Client: The target is a Knr4/Smi1-like domain-containing protein from Streptomyces: MNDHLMGDEAAAQVWAAWARIETWMAAHAPGSLATVRPAATEKQITAAETELGVRLPPALRAWYLLHDGSVGTRTDDFQDTTDGSLVTNPEWRKTAWLPPCYAWYQLDRMVTKWQVRTTPEGGGHDRAHLPLAVTAGDTWSGLFMDADPERATFGRMAAWSIGALDHVGTSAFTLPQWLEEIASALEEGRCLRDANGADMPDLWPHLDEEDGALAWGDPEVMEEEDWTVHRGSR

The starting nanobody, numbered sequentially along its chain, is: QVQLQESGGGLVQAGGSLRLSCTTSGITSSFDIMSWFRQAPGEEREFVGRIFVPLGRTRYADSVKGRFTISRDNAKNTFYLQMNSLKTEDTAVYYCAAYSIFSVDGYWGQGTQVTVSS

Here is the predicted structure of the unmutated complex.
């Protein structure tokens, strides 16, 4: 069994896909790139795993060793108010560059969200489902990864919402596949494709030149909000 | 398993209003995009409108813009299509559809009939 090689392969795949994304963002969306934090340390990862009671899947571990998530995922940026409304972070325009509109959690914020999600009051979510990203403007939803190595869905990702039943399929994107698709869509200037390769025309990359920001959405809607669709020239 | 169910269809006079509902079961807010389509007899399925769930952004076909509105409830488990100033040309079976970008599974409802009489 090649478990060591499989872990090294997942890390290499994440690093290769991320390098493509980073290169593209440095050229086109430097404001959004500036929101990613320095690398997490091995000690920080081990501390998070201890709190979670599961290990990070190799691909996710590799990604955190590149960056400890993004700025603007602090709880003071997405607090509920006494009237039940959400307080949105004015900086989300740059931070929510992961499609469809996710901000990548810092490790300690992921652990905090996991603690909330797994209480009965937070919906009793599966303790192996790691909430690695949060929806900009709605901290009650985001992206999770299945971290249970005994499951067919190990390393697969899906959307989560507080109180909803988590569901992840065996054909869902893994993290390397998702990053590779993001990289390709950016480089080619096209909409995202789903895990079967079908176009998702509601999810085109868009740029805000003033802020150096990247976001994803439907060109007709996004252009009314002063975003410019990024389309391939040839 | 996720299932979509449309309701609220029926017979209405031209100039009237009708409100369709699309309710999800199982995973109540795991979708990124929810869309309404319609299909009249002998015609291809036509886009009506959609909502990008995380930000509440909406987009409408030109034929219904200003007359139809998509919204969702506070629990985020039911989506609505409010249809105002209905015309006989709006007669069709209306379908809701939803998907998540992290899954190959997209889901369609079975449809609900809307008939607009003159």
């Amino acid at each position: 069994m090649n478990d060591h090689l499989m872990g090294d392969e997942a890390a290499a795949q994440v690093w290769a896909a991320w390098a493509r994304i980073e290169t593209w963002m440095a050229a086109h969306a430097p404001g959004s790139l500036a929101t990613v934090r320095p690398a997490a340390t091995e000690k920080q990862i081990t501390a998070a795993e201890t709190e979670l009671g599961v290990r990070l899947p190799p691909a996710l571990r590799a990604w955190y060793l590149l960056h400890d998530g993004s700025v603007g995922t602090r709880t003071d940026d997405f607090q509920d108010t006494t009237d039940g409304s959400l307080v949105t972070n004015p900086e989300w325009r740059k931070t929510a560059w992961l499609p469809p509109c996710y901000a990548w959690y810092q490790l300690d914020r992921m652990v905090t969200k996991w603690q909330v999600r797994t209480t009965p009051e937070g919906g009793g979510h599966d303790r192996a489902h790691l909430p690695l990203a949060v929806t900009a403007g709605d901290t009650w939803s985001g992206l999770f990864m299945d971290a249970d190595p005994e499951r067919a869905t190990f390393g697969r990702m899906a959307a989560w919402s507080i109180g909803a039943l988590d569901h992840v399929g065996t054909s869902a994107f893994t993290l390397p596949q998702w990053l590779e698709e993001i990289a390709s869509a950016l480089e080619e200037g096209r909409c995202l494709r789903d895990a079967n390769g079908a176009d998702m025309p509601d999810l085109w990359p868009h740029l805000d030149e003033e802020d150096g920001a990247l976001a994803w959405g439907d060109p007709e809607v996004m252009e009314e909000e002063d975003w410019t669709v990024h389309r391939g020239s040839r | 398993q996720v299932q979509l169910q449309e309701s609220g269809g029926g017979l209405v006079q031209a100039g009237g209003s009708l409100r369709l509902s699309c309710t999800t079961s199982g995973i109540t807010s795991s979708f990124d995009i929810m869309s309404w389509f319609r299909q009249a007899p002998g015609e291809e399925r036509e886009f009506v409108g959609r909502i990008f769930v995380p930000l509440g952004r909406t987009r409408y076909a030109d034929s219904v813009k200003g007359r139809f509105t998509i919204s969702r409830d506070n629990a985020k488990n039911t989506f609505y299509l409010q249809m105002n100033s209905l015309k006989t040309e709006d007669t069709a079976v209306y379908y809701c559809a939803a998907y998540s970008i992290f899954s190959v599974d997209g889901y369609w409802g079975q449809g609900t009939q809307v008939t607009v009489s003159s």

Consultant: Every structure and outcome here is computed, and none rests on a binding measurement.

Client: If p.Asp32Val and p.Ile33Tyr go into the binder's CDR1, is the complex more or less stable?

Consultant: Asp32 rests against target Pro100, and Ile33 against target Asp202. The complex is predicted to be less stable. No reliable binding geometry emerges, and neither mutation can be singled out. The starting sequence remains our template, meaning the best design so far.

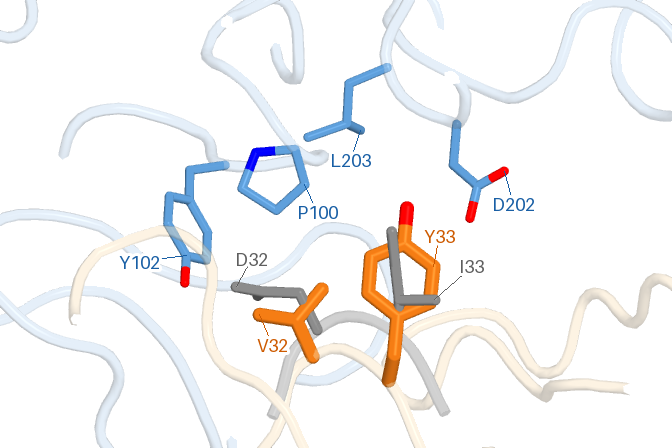
Binder mutations p.Asp32Val and p.Ile33Tyr near target Pro100 and Asp202, with old side chains gray, new ones orange and target residues blue. Dashes in these pictures mark polar contacts in a single prediction; only those that persist from model to model count as bonds in the text.

Client: Suppose p.Arg50Ile and p.Phe102Leu are present. Does it become a poorer binder?

Consultant: Arg50 in CDR2 forms a salt bridge with target Asp202, while Phe102 in CDR3 nestles among target Tyr102, Leu143, Met157, Ala158, Phe173 and Trp178. Yes, a poorer one is predicted. Its contacts are uncertain, but losing the charge pair or underfilling that hydrophobic pocket could be responsible.

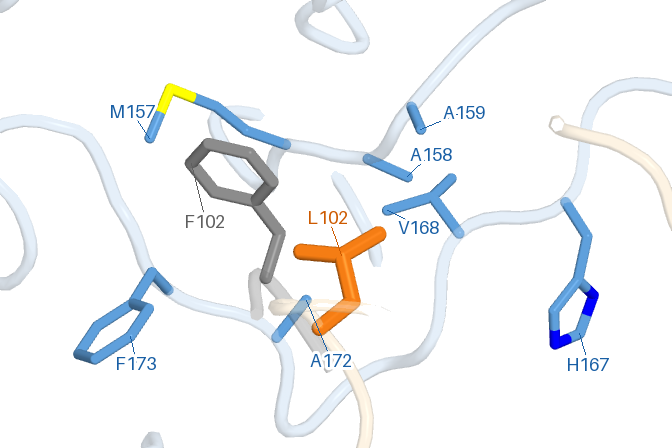
Mutation p.Phe102Leu, overlaid on the template's pose, near target Met157, Ala158 and Phe173.

Client: Can you tell me how binding shifts, if at all, with p.Phe52Ile and p.Phe102Tyr?

Consultant: Phe52 in CDR2 touches target Pro100, Cys101 and Leu203, and binder Phe102 fills the pocket just described. Predicted binding shifts downward. The binder cannot be placed reliably; perhaps it misses the ring at 52, or pays for burying a hydroxyl at 102.

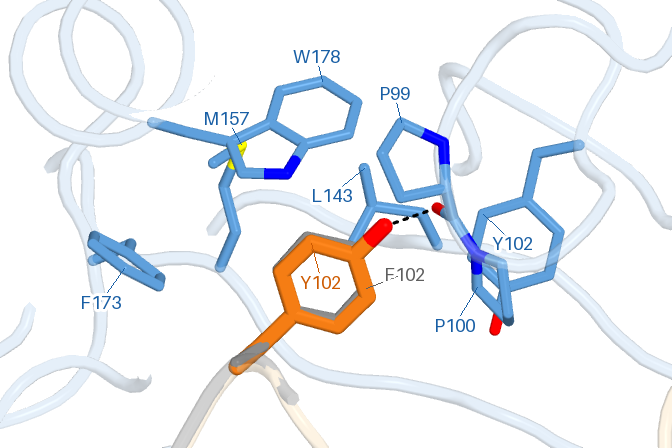
Mutation p.Phe102Tyr among target Tyr102, Leu143, Met157, Phe173 and Trp178.

Client: Should I expect p.Ile33Trp to boost binding?

Consultant: Ile33 touches only target Asp202. Yes, a boost is predicted, and this becomes the template. Trp33 keeps that contact and reaches target Leu203, probably because its broad ring covers more surface. Binder Arg50 gains a salt bridge to target Asp218, although Phe52 lets go of target Leu203, and Val104 of target Ala195.

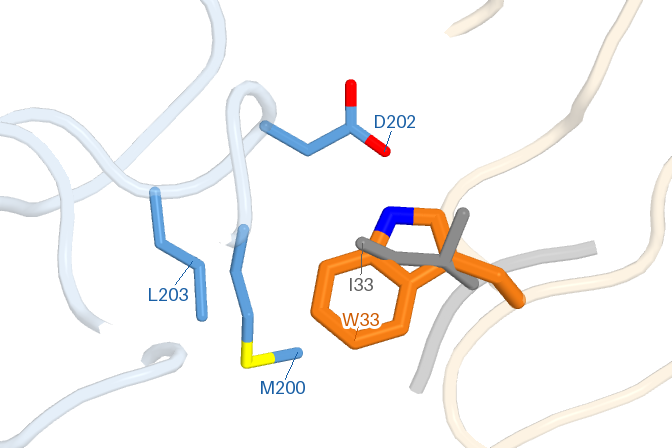
Mutation p.Ile33Trp beside target Met200, Asp202 and Leu203.

Client: With p.Pro54Ala in the binder, is the complex more or less stable?

Consultant: Pro54 in CDR2 lies against target Cys101 and Thr135. The modelled complex is about equally stable, so the template keeps proline. Alanine only grazes target Thr135, Ala136 and Asp138, which suggests that the proline's packing contributes little.

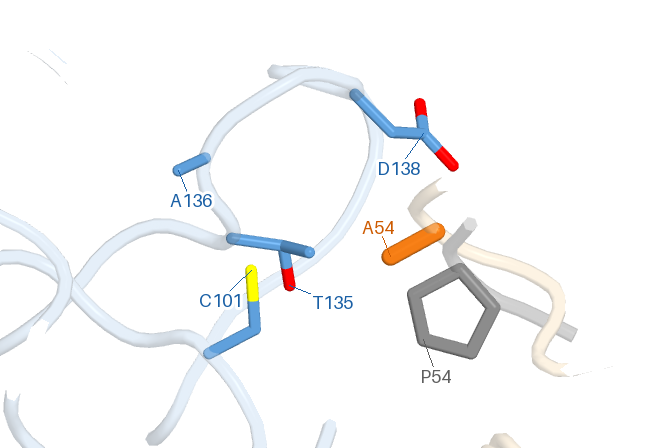
Mutation p.Pro54Ala near target Cys101, Thr135, Ala136 and Asp138.

Client: Suppose it carries p.Thr58Met and p.Arg59Tyr. Is it a poorer binder?

Consultant: In CDR2, Thr58 just brushes target Val221, while Arg59 forms salt bridges with target Asp218 and Glu220. Yes, a far poorer one is predicted, with no dependable pose. Neutral tyrosine cannot replace those charge pairs, a plausible cause, though methionine may contribute.

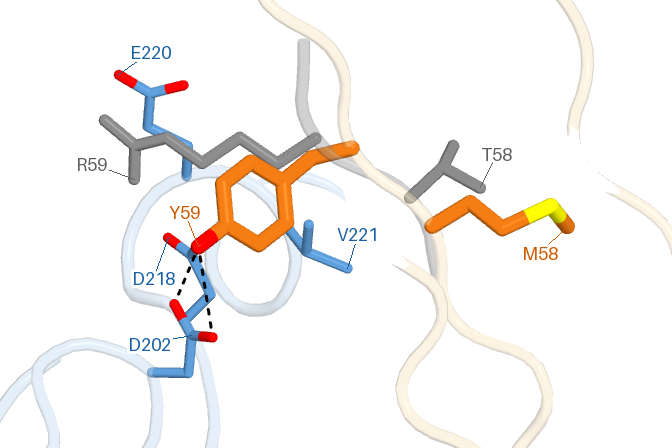
Mutations p.Thr58Met and p.Arg59Tyr near target Asp218, Glu220 and Val221.

Client: How does binding shift, if at all, with p.Arg57Ser?

Consultant: Arg57 in CDR2 lies along target Val221 and Met222 and pairs with Glu225. Computed binding shifts downward. The new contacts are unresolved, but serine presumably lacks both the reach for that packing and the charge for the salt bridge.

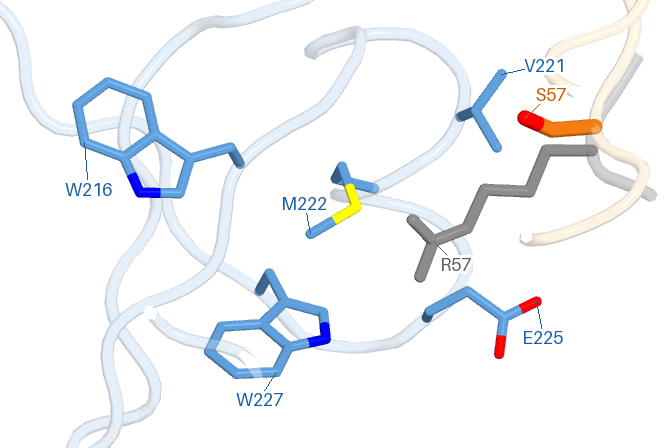
Mutation p.Arg57Ser near target Val221, Met222 and Glu225.

Client: Should I expect a boost from p.Arg57Tyr?

Consultant: This replaces the same arginine, with its packing and its bridge to target Glu225. No, expect a decline. Tyr57 still touches target Val221, Met222 and Glu225 but makes no salt bridge, so bulk apparently cannot substitute for positive charge.

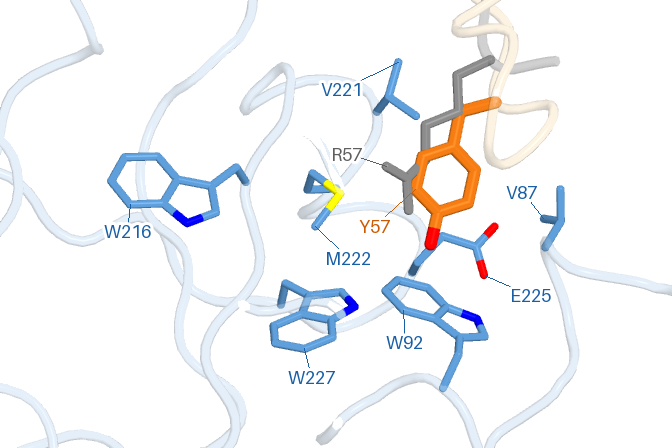
Mutation p.Arg57Tyr with target Trp92, Val221, Met222 and Glu225.

Client: If p.Leu55Ile and p.Arg59Phe go in, is the complex more or less stable?

Consultant: Leu55 in CDR2 touches target Cys101, and Arg59 pairs with target Asp218 and Glu220. Far less stable, the prediction says, and the binder's placement is unclear. Taking a cation away from that acidic patch may again be costly, but the mutation at 55 prevents a clean attribution.

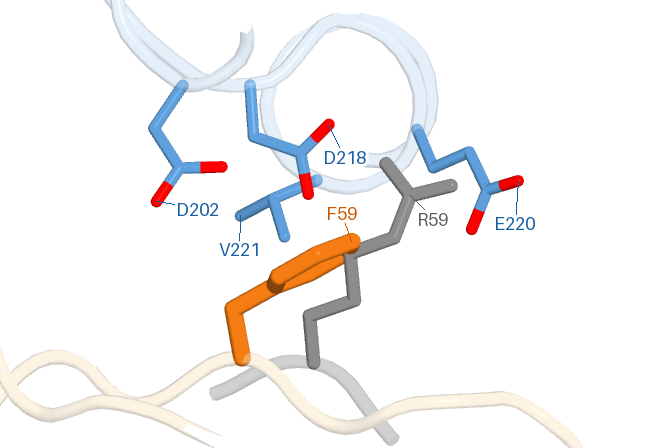
Mutation p.Arg59Phe near target Asp202, Asp218 and Glu220.

Client: Suppose p.Trp33Tyr comes with p.Arg57Tyr. Is the binder poorer?

Consultant: Trp33 covers target Asp202 and Leu203, and Arg57 bridges to target Glu225. Yes, it is predicted to be far poorer. There is no trustworthy geometry, but the drop exceeds that for p.Arg57Tyr alone, suggesting that a smaller ring cannot stand in for tryptophan here.

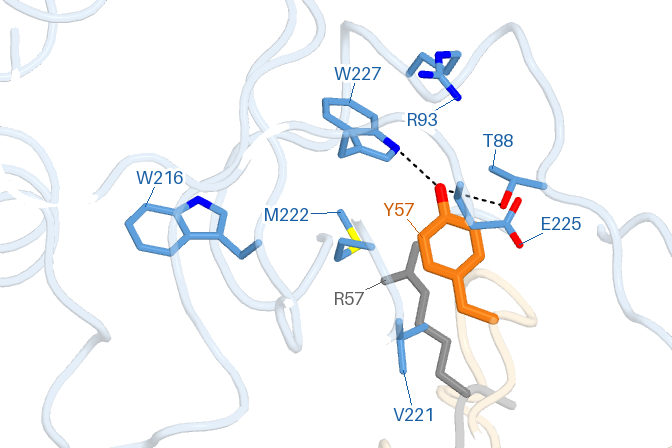
Mutation p.Arg57Tyr with target Thr88, Arg93, Met222 and Glu225.

Client: Can you tell me how binding shifts with p.Trp33Ile plus p.Arg57Tyr?

Consultant: The same contacts are involved: target Asp202 and Leu203 for Trp33, and the target's helical Val221, Met222 and Glu225 for Arg57. Predicted binding shifts sharply downward. The pose is uncertain, but the result fits two separate costs, since each replacement residue also ranks below the template's when compared on its own.

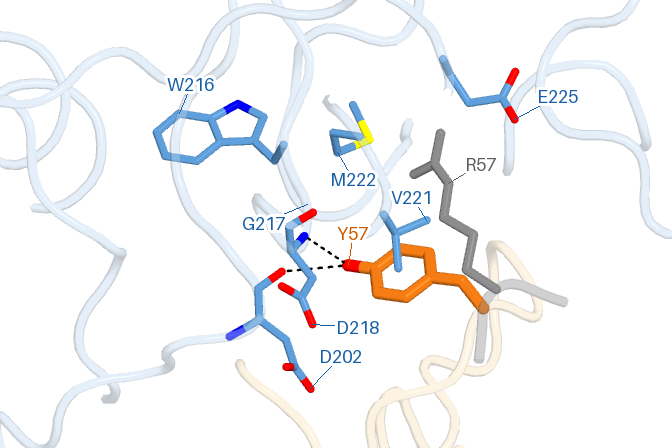
Mutation p.Arg57Tyr with target Asp218, Val221, Met222 and Glu225.

Client: Should I expect p.Leu55Phe with p.Arg59Asp to boost binding?

Consultant: Leu55 rests on target Cys101, and Arg59 bridges to target Asp218 and Glu220. No, expect a steep decline. The new contacts cannot be read with confidence, but aspartate would bring a negative charge toward two acidic residues and probably be repelled. Like the tyrosine and phenylalanine designs at 59, this one points to a need for the arginine, although each also carries a second mutation.

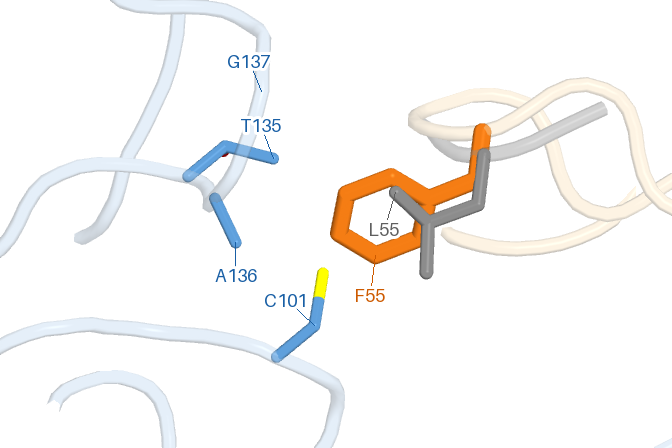
Mutation p.Leu55Phe, overlaid on the template's pose, near target Cys101, Thr135, Ala136 and Gly137.

Client: If p.Thr28Arg and p.Ile101Leu go into the binder, is the complex more or less stable?

Consultant: Thr28 in CDR1 shares a backbone hydrogen bond with target Leu165, and Ile101 in CDR3 touches target Pro99, Pro100, Met200 and Leu203. The complex is predicted to be more stable, and both mutations join Trp33 in the template. Arg28 rests on target Ala164 in place of that bond. Leu101 keeps target Met200 and Leu203 and trades the prolines for target Leu192. Leucine's branching may suit this hydrophobic patch better, though either mutation could supply the gain.

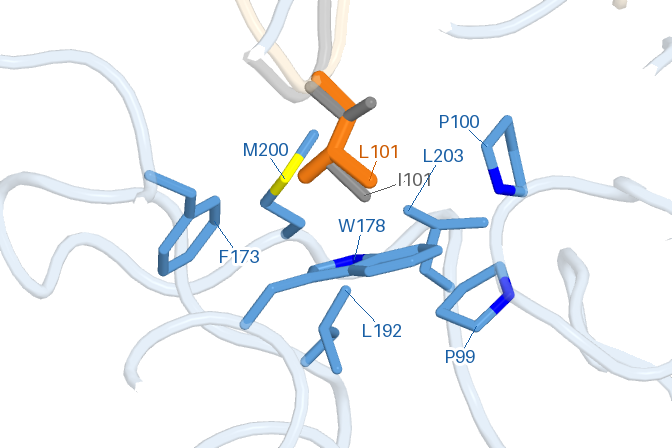
Mutation p.Ile101Leu among target Pro99, Pro100, Leu192, Met200 and Leu203.

Client: Suppose p.Phe52Ile alone is added to that template. Does it become a poorer binder?

Consultant: Phe52 lies against target Pro100 and Cys101. Yes, a far poorer one is predicted. No reliable pose shows where isoleucine sits, but a flat aromatic ring packs well against proline, and a shorter, branched side chain probably cannot cover the same surface. This mutation could therefore account for the decline in its earlier pairing with p.Phe102Tyr.

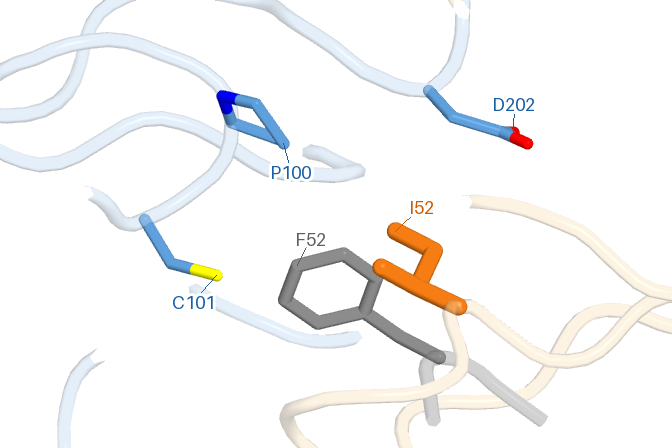
Mutation p.Phe52Ile near target Pro100, Cys101 and Asp202.

Client: How does binding shift, if at all, with p.Pro54Lys and p.Thr58Tyr?

Consultant: Pro54 touches target Cys101 and Thr135, while Thr58 only skims target Val221. Modelled binding shifts downward, so the template stands. Lys54 keeps target Thr135, loses Cys101, and hydrogen-bonds to target Ser141 and Ser161. Tyr58 still only skims target Val221, and binder Lys65 gains a salt bridge to target Glu220. These contacts do not explain the decline, though stripping water from a charged lysine may cost more than its new bonds repay.

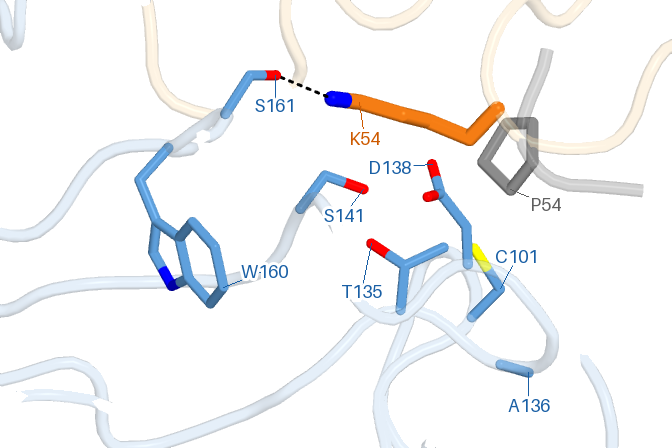
Mutation p.Pro54Lys with target Cys101, Thr135, Ser141 and Ser161.

Client: Should I expect a boost from p.Ser30Gly with p.Val104Pro?

Consultant: Ser30 in CDR1 touches target Ala159 and Trp160 and hydrogen-bonds to the backbone of target Ser161. Val104 in CDR3 rests on target Asn196. Yes, a large boost is predicted, and both mutations enter the template. Gly30 makes a backbone hydrogen bond with target Ala159, and Pro104 settles against target Asp194. Backbone bonds also form from binder Gly26, Ile27 and Arg28 to target Gly163, Leu165 and His167, respectively, while binder Leu55 leaves target Cys101 and binder Tyr99 leaves target Met200. Small, flexible glycine may let CDR1 lie closer along the target's strand and loop, and proline may stiffen CDR3, but their shares cannot be separated.

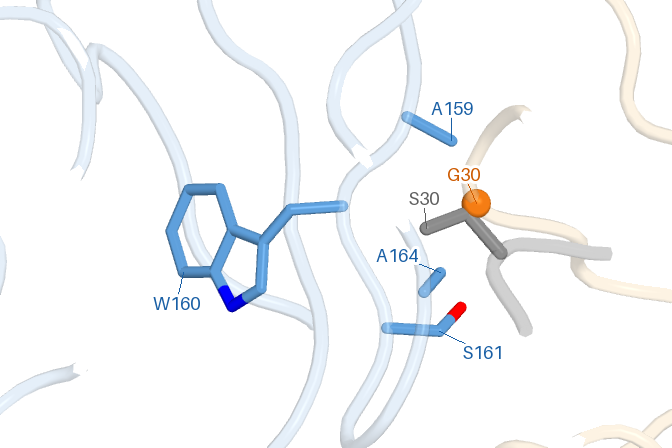
Mutation p.Ser30Gly beside target Ala159, Trp160, Ser161 and Ala164.

Client: Which design comes out best overall?

Consultant: The one carrying p.Thr28Arg, p.Ser30Gly, p.Ile33Trp, p.Ile101Leu and p.Val104Pro. It is predicted to bind far better than the start, with a confidently modelled interface. Its sequence is: QVQLQESGGGLVQAGGSLRLSCTTSGIRSGFDWMSWFRQAPGEEREFVGRIFVPLGRTRYADSVKGRFTISRDNAKNTFYLQMNSLKTEDTAVYYCAAYSLFSPDGYWGQGTQVTVSS

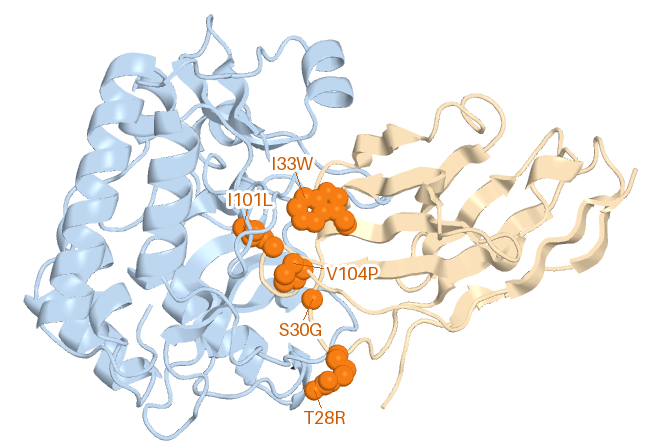
The whole final complex, with the target pale blue, the binder pale orange and the side chains that differ from the start as orange spheres.

Client: What does this target want from a binder?

Consultant: The predictions favor a hydrophobic core flanked by positive charge. Single mutations give the clearest evidence: tryptophan at binder position 33 over target Asp202 and Leu203, phenylalanine at 52 against target Pro100 and Cys101, and arginine at 57 paired with target Glu225.

Paired mutations suggest, less certainly, keeping arginine at 59 for target Asp218 and Glu220, arginine at 50 for target Asp202, and phenylalanine at 102 for the pocket around target Phe173 and Trp178. They also favor binder Arg28 together with Leu101, and Gly30 together with Pro104, with CDR1 bonding backbone to backbone along the target.

The things to avoid, on these predictions, are neutral or acidic replacements for the CDR2 arginines and smaller side chains at 33 or 52. Position 54 tolerates alanine, but lysine there, combined with tyrosine at 58, is disfavored despite its extra polar contacts.